# Binding the helix-and-loop face of an anti-sigma factor antagonist

This site mixes hydrocarbon side chains with polar and charged ones, spread over helices and loops. Covering it means stripping water from both kinds, so a binder must repay that cost with close fit and suitable hydrogen bonds. The target is an anti-sigma factor antagonist from an Ignavibacteria bacterium, and the binder is a 65-residue miniprotein.

Target sequence: MTENEQITERLVDETLIVALSGQFTGGEESEAFQTVLQRALVNGSKTVVVDLERVAYINSSFIGGLLAAHTSISRKGGAIVLCNVPEALQQILHVTRLDNVFDSYSSVDEALDAHNNDQ

Starting binder: SPGEEYIFDFEINGKKFRMIIKDPLKGILEFELAENITQEERIEIAILAMKRYDEFLEEYLKALQ

All structures and binding changes here are computed, not measured in the lab. Each variant is compared with the parent sequence, meaning the best design up to that point. Mutations are always in the binder, which at the start has no reliably predicted position on the target.

## The binder's third strand and helix

Phe31→Lys/Ala49→Trp appears detrimental to predicted binding. A strand aromatic becomes charged and a small helix residue becomes bulky. Neither parent nor variant docks reliably, so contacts cannot explain the loss.

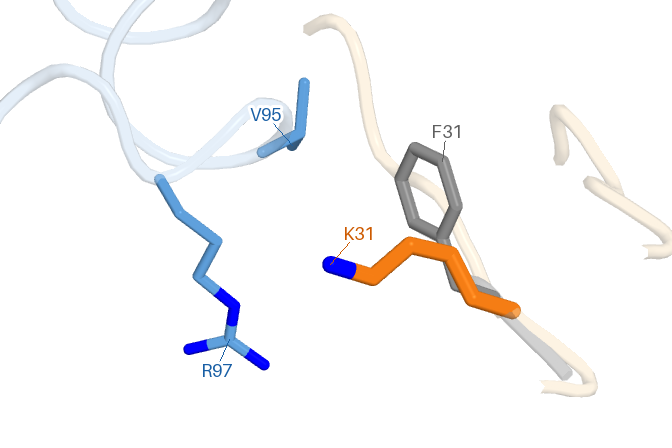
Phe31→Lys near target Val95 and Arg97, the parent laid onto the variant's pose, with the old side chain gray, the new one orange and target residues blue. Each close-up shows one of several predicted models, with close polar atoms joined by dashes; the text goes by what most predictions agree on, which may be fewer bonds.

When Leu33→Lys/Ala46→Met/Ala49→Lys is assessed, it is predicted to bind less strongly than the parent sequence. It puts two positive charges at formerly nonpolar positions, and its placement remains uncertain.

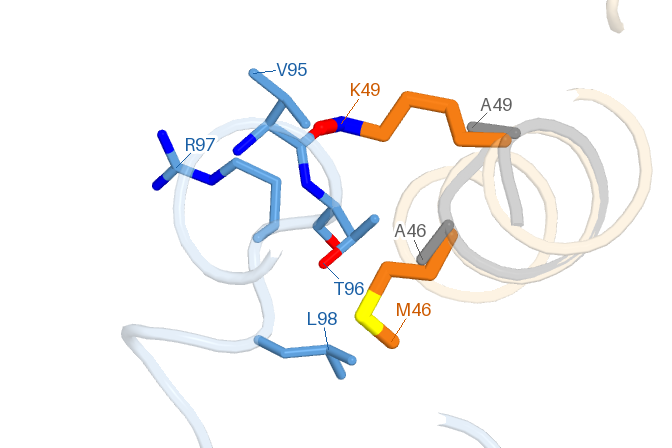
Ala46→Met and Ala49→Lys near target Val95, Thr96, Arg97 and Leu98, with the parent laid onto the variant's pose.

The computed verdict on Ile28→His/Ile47→His/Met50→Gln is that binding worsens. All three mutations trade nonpolar side chains for polar ones, which are costlier to bury, though there is no dependable complex against which to check that explanation.

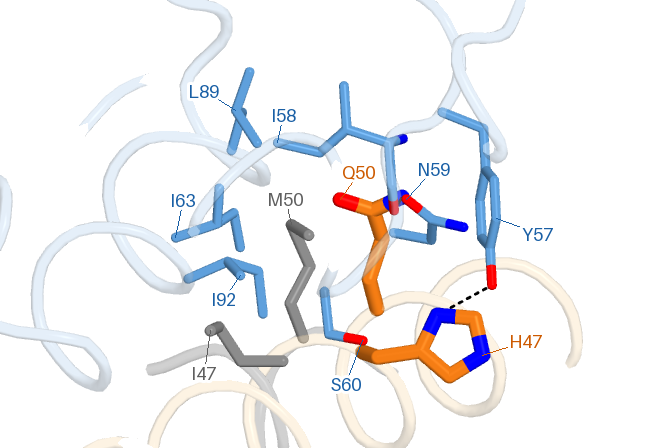
Met50→Gln and Ile47→His near target Tyr57, Ile58, Asn59 and Ile92.

After Ile28→Tyr/Ala46→Tyr/Lys51→His, the binder is expected to hold the target more loosely. Adding rings to the strand and helix yields no settled binding mode, and the cause of the decline is unclear.

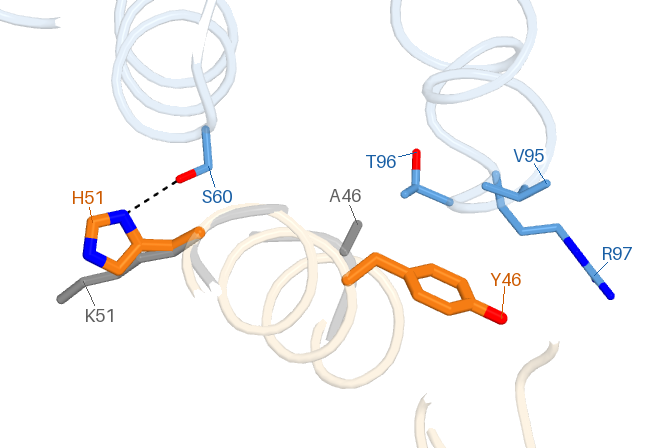
Ala46→Tyr and Lys51→His near target Ser60, Val95, Thr96 and Arg97, with the parent laid onto the variant's pose.

With Phe31→Tyr/Arg42→His, the modelled grip is less firm. The strand ring gains a hydroxyl and the helix loses a long cation, again without a trustworthy placement.

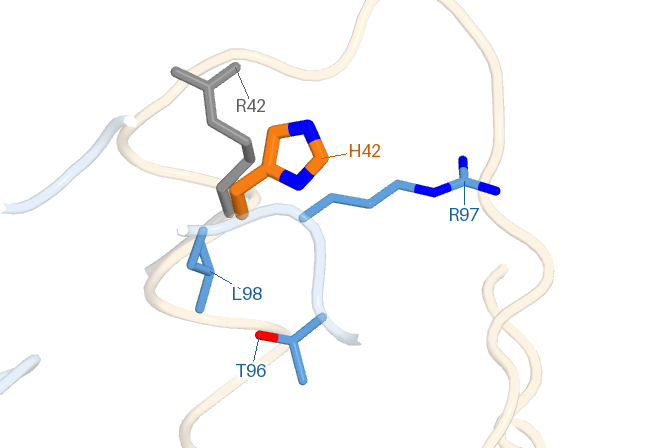
Arg42→His near target Thr96, Arg97 and Leu98, with the parent laid onto the variant's pose.

Ile37→Leu/Ile43→Leu/Met50→Tyr appears beneficial to predicted binding, and a defined complex emerges. Binder Tyr50 rests against target Ile58, Leu89 and Ile92. Leu43 just grazes target Leu98, while Leu37, in a loop, makes no lasting contact. A rigid ring among aliphatic side chains is a plausible anchor, although its contribution is not isolated. This variant becomes the parent sequence.

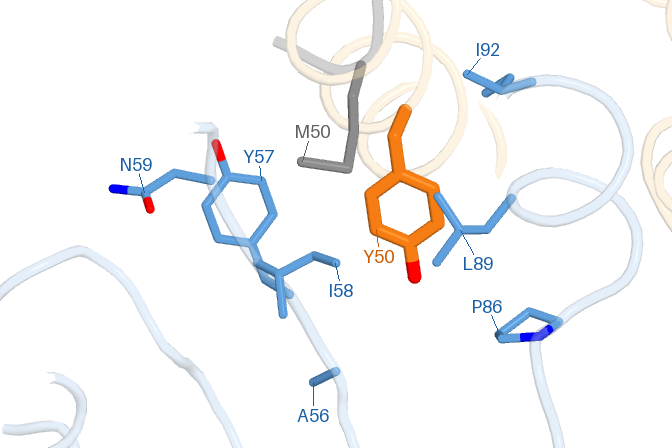
Met50→Tyr among target Ala56, Tyr57, Ile58, Leu89 and Ile92.

## Binder position 50 and the surrounding surface

The Leu29→Ile/Tyr50→Glu variant is predicted to bind far less strongly, and it no longer docks reliably. In the parent, binder Leu29 lies against target Ala88 and Ile92 and makes a backbone hydrogen bond to target Gln91. Isoleucine changes that shape, while glutamate brings a charge to the hydrophobic spot Tyr50 occupies, probably a costly exchange.

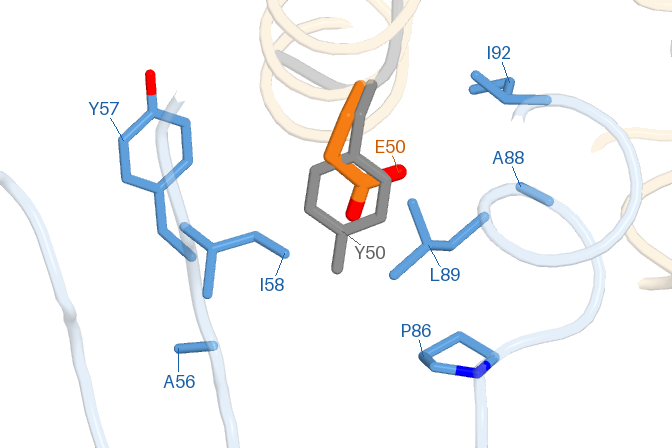
Tyr50→Glu near target Ile58, Leu89 and Ile92, with the variant laid onto the parent's pose.

For Leu33→Val/Tyr50→Leu, the computed verdict is weaker binding, with an uncertain placement. Binder Leu33 touches target Val95 in the parent, and valine may not reach as far. Leucine keeps position 50 nonpolar but lacks the ring's broad face, so lost surface at either position could be responsible.

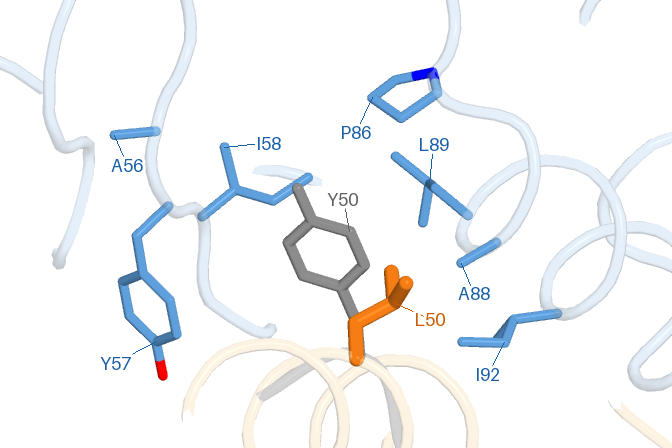
Tyr50→Leu near target Ile58, Leu89 and Ile92, with the variant laid onto the parent's pose.

After Leu29→Met/Ala46→Ile, the predicted hold is looser and the binding mode becomes doubtful. Flexible methionine replaces the leucine against target Ala88 and Ile92. Isoleucine, which branches close to the backbone, replaces an alanine lying against target Thr96. Both are hydrophobic, which suggests a problem of shape.

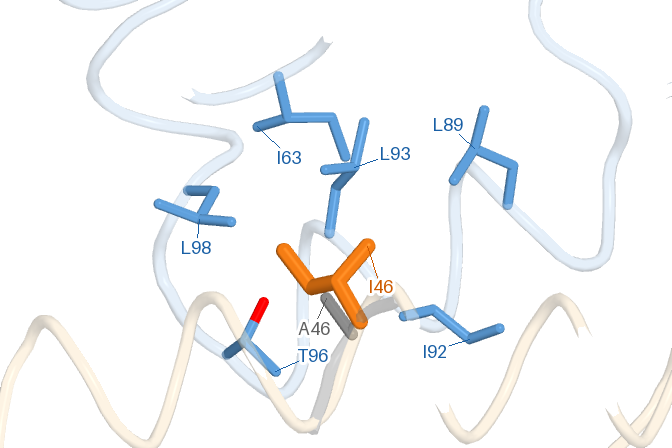
Ala46→Ile near target Ile63, Ile92, Leu93, Thr96 and Leu98, with the variant laid onto the parent's pose.

With Ile28→His/Tyr50→Trp, the binder is modelled to hold on about as firmly as before. Trp50 keeps tyrosine's partners, extends to target Asn59, Ser60, Ile63 and Ala88, and hydrogen-bonds to the backbone of target Ile58. Position 28 stays marginal: isoleucine brushes target Glu87 and Gln91, histidine only Gln91. The contacts do not explain why the wider footprint brings no gain, and the parent sequence stays.

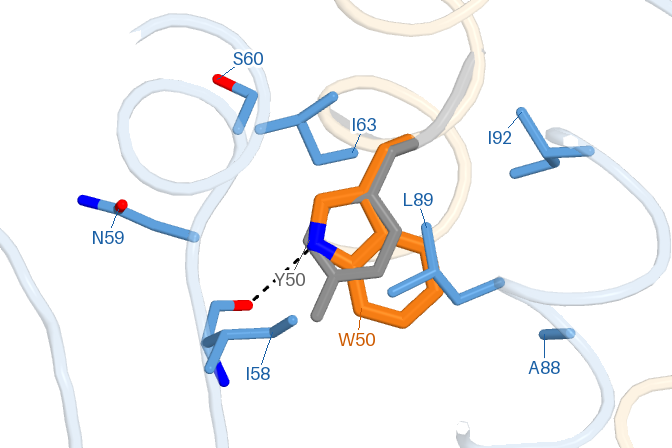
Tyr50→Trp among target Ile58, Asn59, Ser60, Ile63, Leu89 and Ile92, with the parent laid onto the variant's pose.

## The target segment from Ala88 to Arg97

Ala49→Asn/Tyr53→Phe appears highly detrimental to predicted binding, leaving no dependable complex. In the parent, binder Ala49 sits against target Ile92 and binder Tyr53 against target Ala88. Asparagine may force a polar amide into a snug nonpolar contact, though the loss of tyrosine's hydroxyl could also matter.

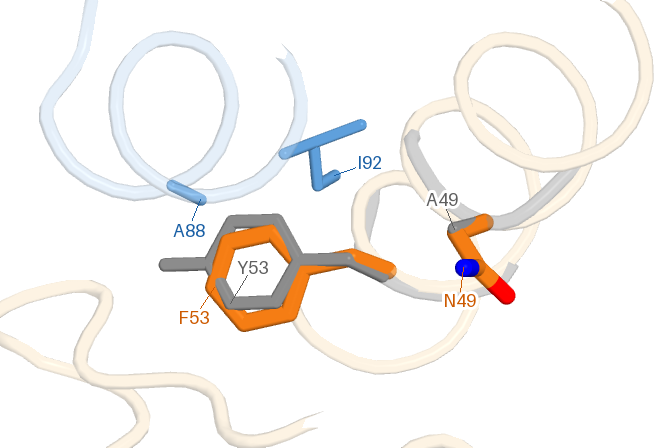
Tyr53→Phe and Ala49→Asn near target Ala88 and Ile92, with the variant laid onto the parent's pose.

The Arg42→His/Ile45→Val/Ala46→Asn variant is expected to bind much less strongly, and its position is unresolved. All three original residues touch target Thr96. Binder Arg42 also runs alongside target Arg97, and removing that like-charge pairing does not rescue the variant. Shorter side chains at 42 and 45 and a polar one at 46 probably spoil the fit around the threonine.

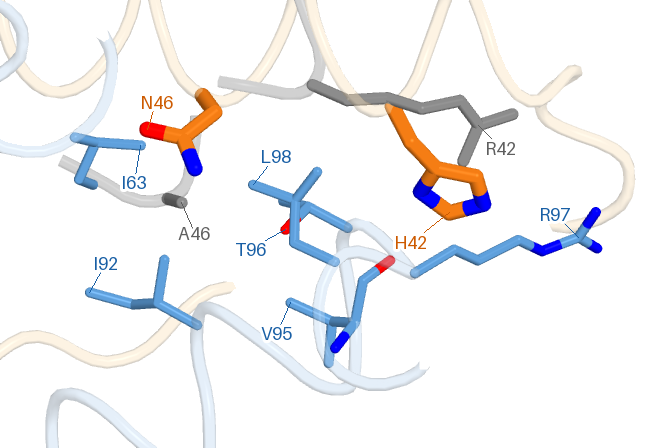
Arg42→His and Ala46→Asn near target Ile92, Thr96, Arg97 and Leu98.

The computed verdict on Leu29→Ala/Leu33→Lys is a large loss of binding, with no reliable docking. Alanine removes most of the side chain that covers target Ala88 and Ile92, and lysine puts a charge beside target Val95. Together they likely undermine the strand's nonpolar face.

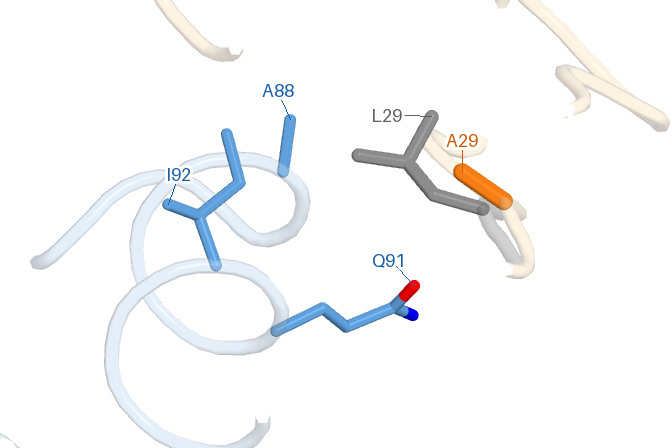
Leu29→Ala near target Ala88, Gln91 and Ile92, with the variant laid onto the parent's pose.

## The target's Tyr57 loop and the surface across from it

After Glu11→Val/Asp54→Met, the binder is predicted to hold the target more tightly. Binder Asp54 only skims target Tyr57, whereas Met54 settles against it, and a pliable, sulfur-containing chain suits an aromatic ring. Position 11, on the first strand, has no persistent target contact in either form. Methionine is thus the likelier cause, though an indirect effect of valine is possible. Both mutations carry forward.

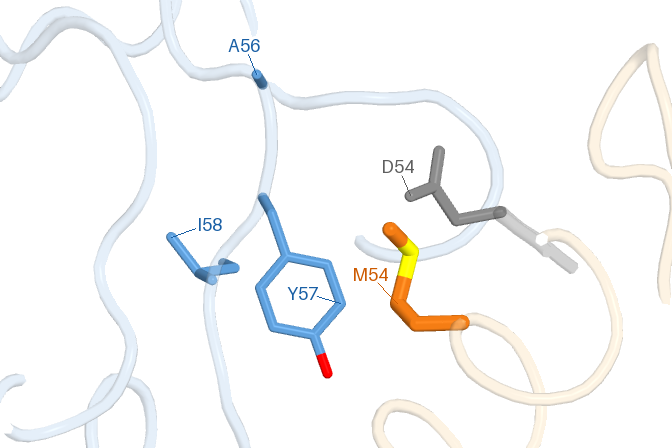
Asp54→Met beside target Ala56, Tyr57 and Ile58.

With Phe31→Leu/Arg42→Lys/Ile45→Leu, the modelled grip is far less firm and the placement becomes uncertain. In the parent, binder Phe31 spans target Ile92 and Val95, Arg42 hydrogen-bonds to the backbone of target Thr96, and Ile45 leans on that same threonine. Each swap is conservative, but together they remove a ring, a guanidinium and a particular branching, any of which may matter.

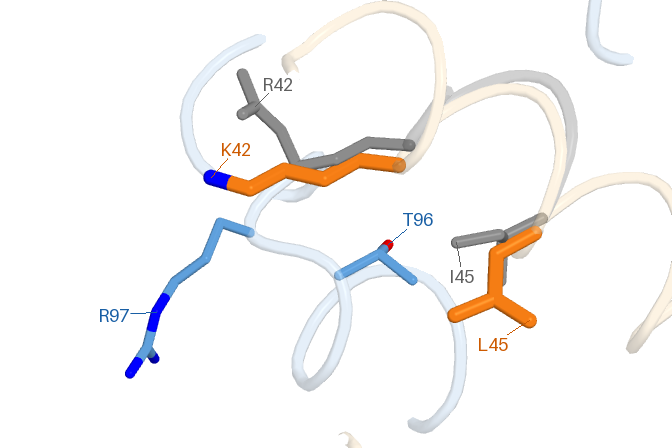
Arg42→Lys and Ile45→Leu near target Thr96 and Arg97.

Phe31→Lys/Tyr50→His/Met54→Phe appears strongly detrimental to predicted binding, and no clear binding mode survives. Lysine brings charge to target Ile92 and Val95, histidine offers target Ile58, Leu89 and Ile92 a smaller, more polar ring, and phenylalanine stiffens the residue facing target Tyr57. Several nonpolar contacts are probably disturbed at once.

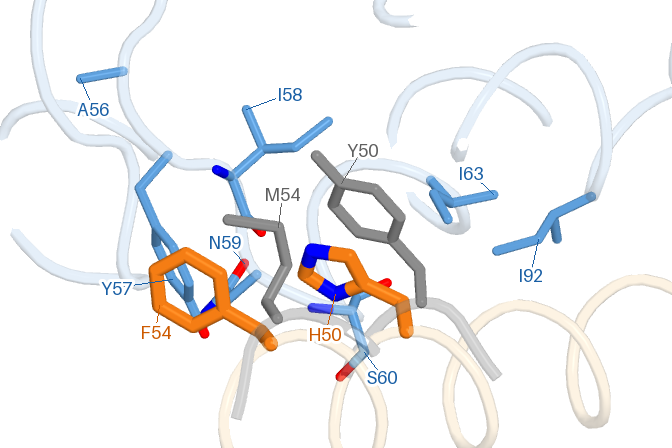
Tyr50→His and Met54→Phe near target Ala56, Tyr57, Ile58 and Ile92, with the variant laid onto the parent's pose.

When Leu29→Val/Ile45→Val is assessed, it is predicted to bind far less strongly, without a settled position. Each side chain loses just one carbon, at 29 facing target Ala88 and Ile92 and at 45 facing target Thr96. The size of the loss suggests that one or both contacts depend on exact reach.

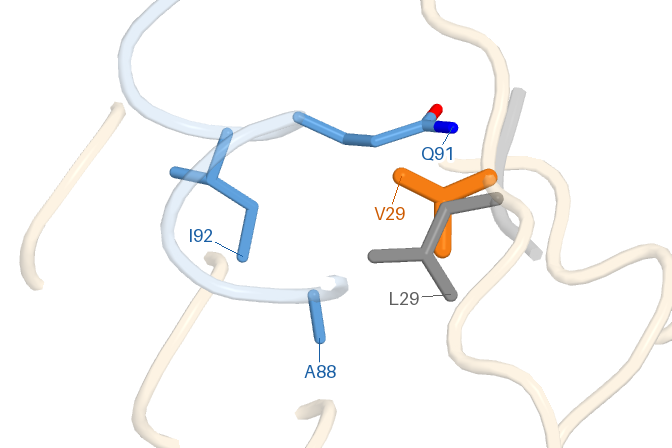
Leu29→Val near target Ala88, Gln91 and Ile92.

The computed verdict on Ala46→Leu/Tyr50→Trp is greatly improved binding. Where binder Ala46 touches target Thr96, Leu46 instead reaches target Ile63, Ile92, Leu93 and Leu98. Trp50 retains target Ile58, Leu89 and Ile92, adds Pro86 and Ala88, and hydrogen-bonds to the backbone of target Ala56. Binder Met54 also gains contact with Ala56, and binder Glu55 with target Tyr57.

Tryptophan gave no net gain alongside His28, so leucine may fill a hydrophobic hollow and help seat the indole. The two variants also differ at positions 11, 28 and 54, so this remains an inference. Both mutations enter the parent sequence.

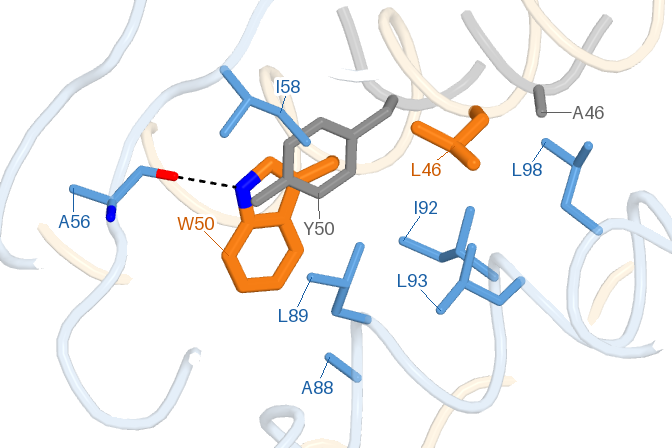
Tyr50→Trp and Ala46→Leu among target Ala56, Ile58, Leu89, Ile92, Leu93 and Leu98.

After Tyr53→Met/Met54→Phe, the predicted hold is far looser and docking is unreliable. The ring against target Ala88 becomes a flexible chain, and the flexible chain against target Ala56 and Tyr57 becomes a ring. Overall composition changes little, so where each shape sits seems to matter. The parent sequence stays.

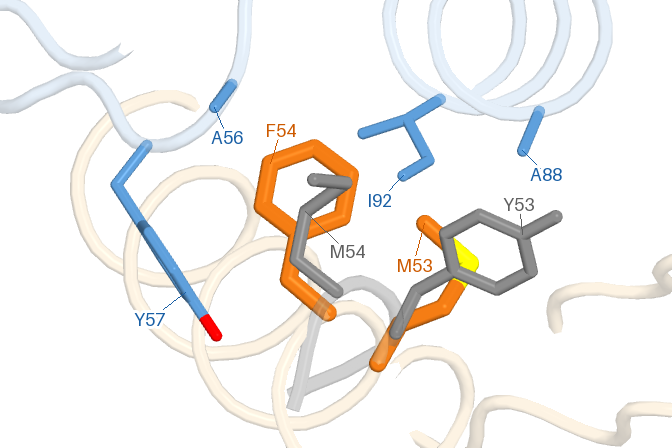
Met54→Phe and Tyr53→Met near target Ala56, Tyr57, Ala88 and Ile92, with the variant laid onto the parent's pose.

## The whole interface

The best design carries Glu11→Val/Ile37→Leu/Ile43→Leu/Ala46→Leu/Met50→Trp/Asp54→Met. It is predicted to bind far better than the starting binder, with a confidently modelled interface.

Final binder: SPGEEYIFDFVINGKKFRMIIKDPLKGILEFELAENLTQEERLEILILAWKRYMEFLEEYLKALQ

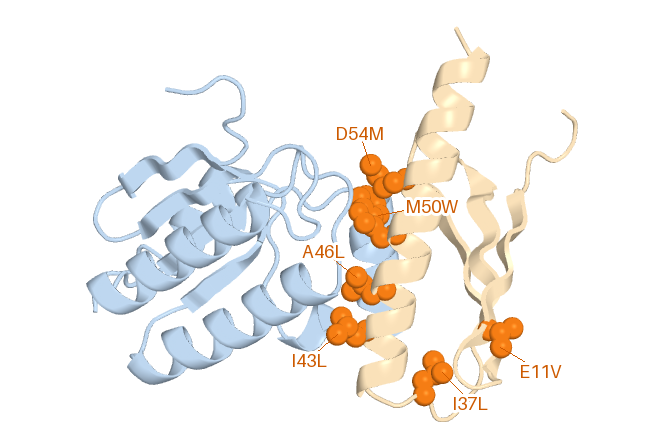
The final complex, with the target pale blue, the binder pale orange and side chains that differ from the start as orange spheres.

The predictions favor a binder helix that covers the nonpolar surface around target Ile58, Ile63, Leu89, Ile92, Leu93 and Leu98. At its centre they favor a large aromatic at binder position 50, best as tryptophan with a backbone hydrogen bond, together with leucine at 46. Binder Leu43 and Ile47 extend that face, small Ala49 fits against target Ile92, and Tyr53 covers target Ala88.

At one edge, target Tyr57 is best met by methionine at binder position 54, with binder Lys51, Glu55 and Glu58 around it and Glu58 supplying a hydrogen bond. At the other, binder Arg42 and Ile45 cover target Thr96, despite the nearby charge of target Arg97. Along the binder's strand, Leu29, Phe31 and Leu33 cover target Ala88, Ile92 and Val95, while the backbone at Gly27 and Leu29 hydrogen-bonds to target Gln91.

Because every variant combines mutations, the cautions apply to patterns more than to single residues. The predictions disfavor charged or small polar side chains at binder positions 31, 33, 49 and 50, shortening at 29, 33 and 45, and phenylalanine at 54. Even swaps between similar hydrophobic residues often fare poorly, so the modelled target asks for matching shape as well as nonpolar surface.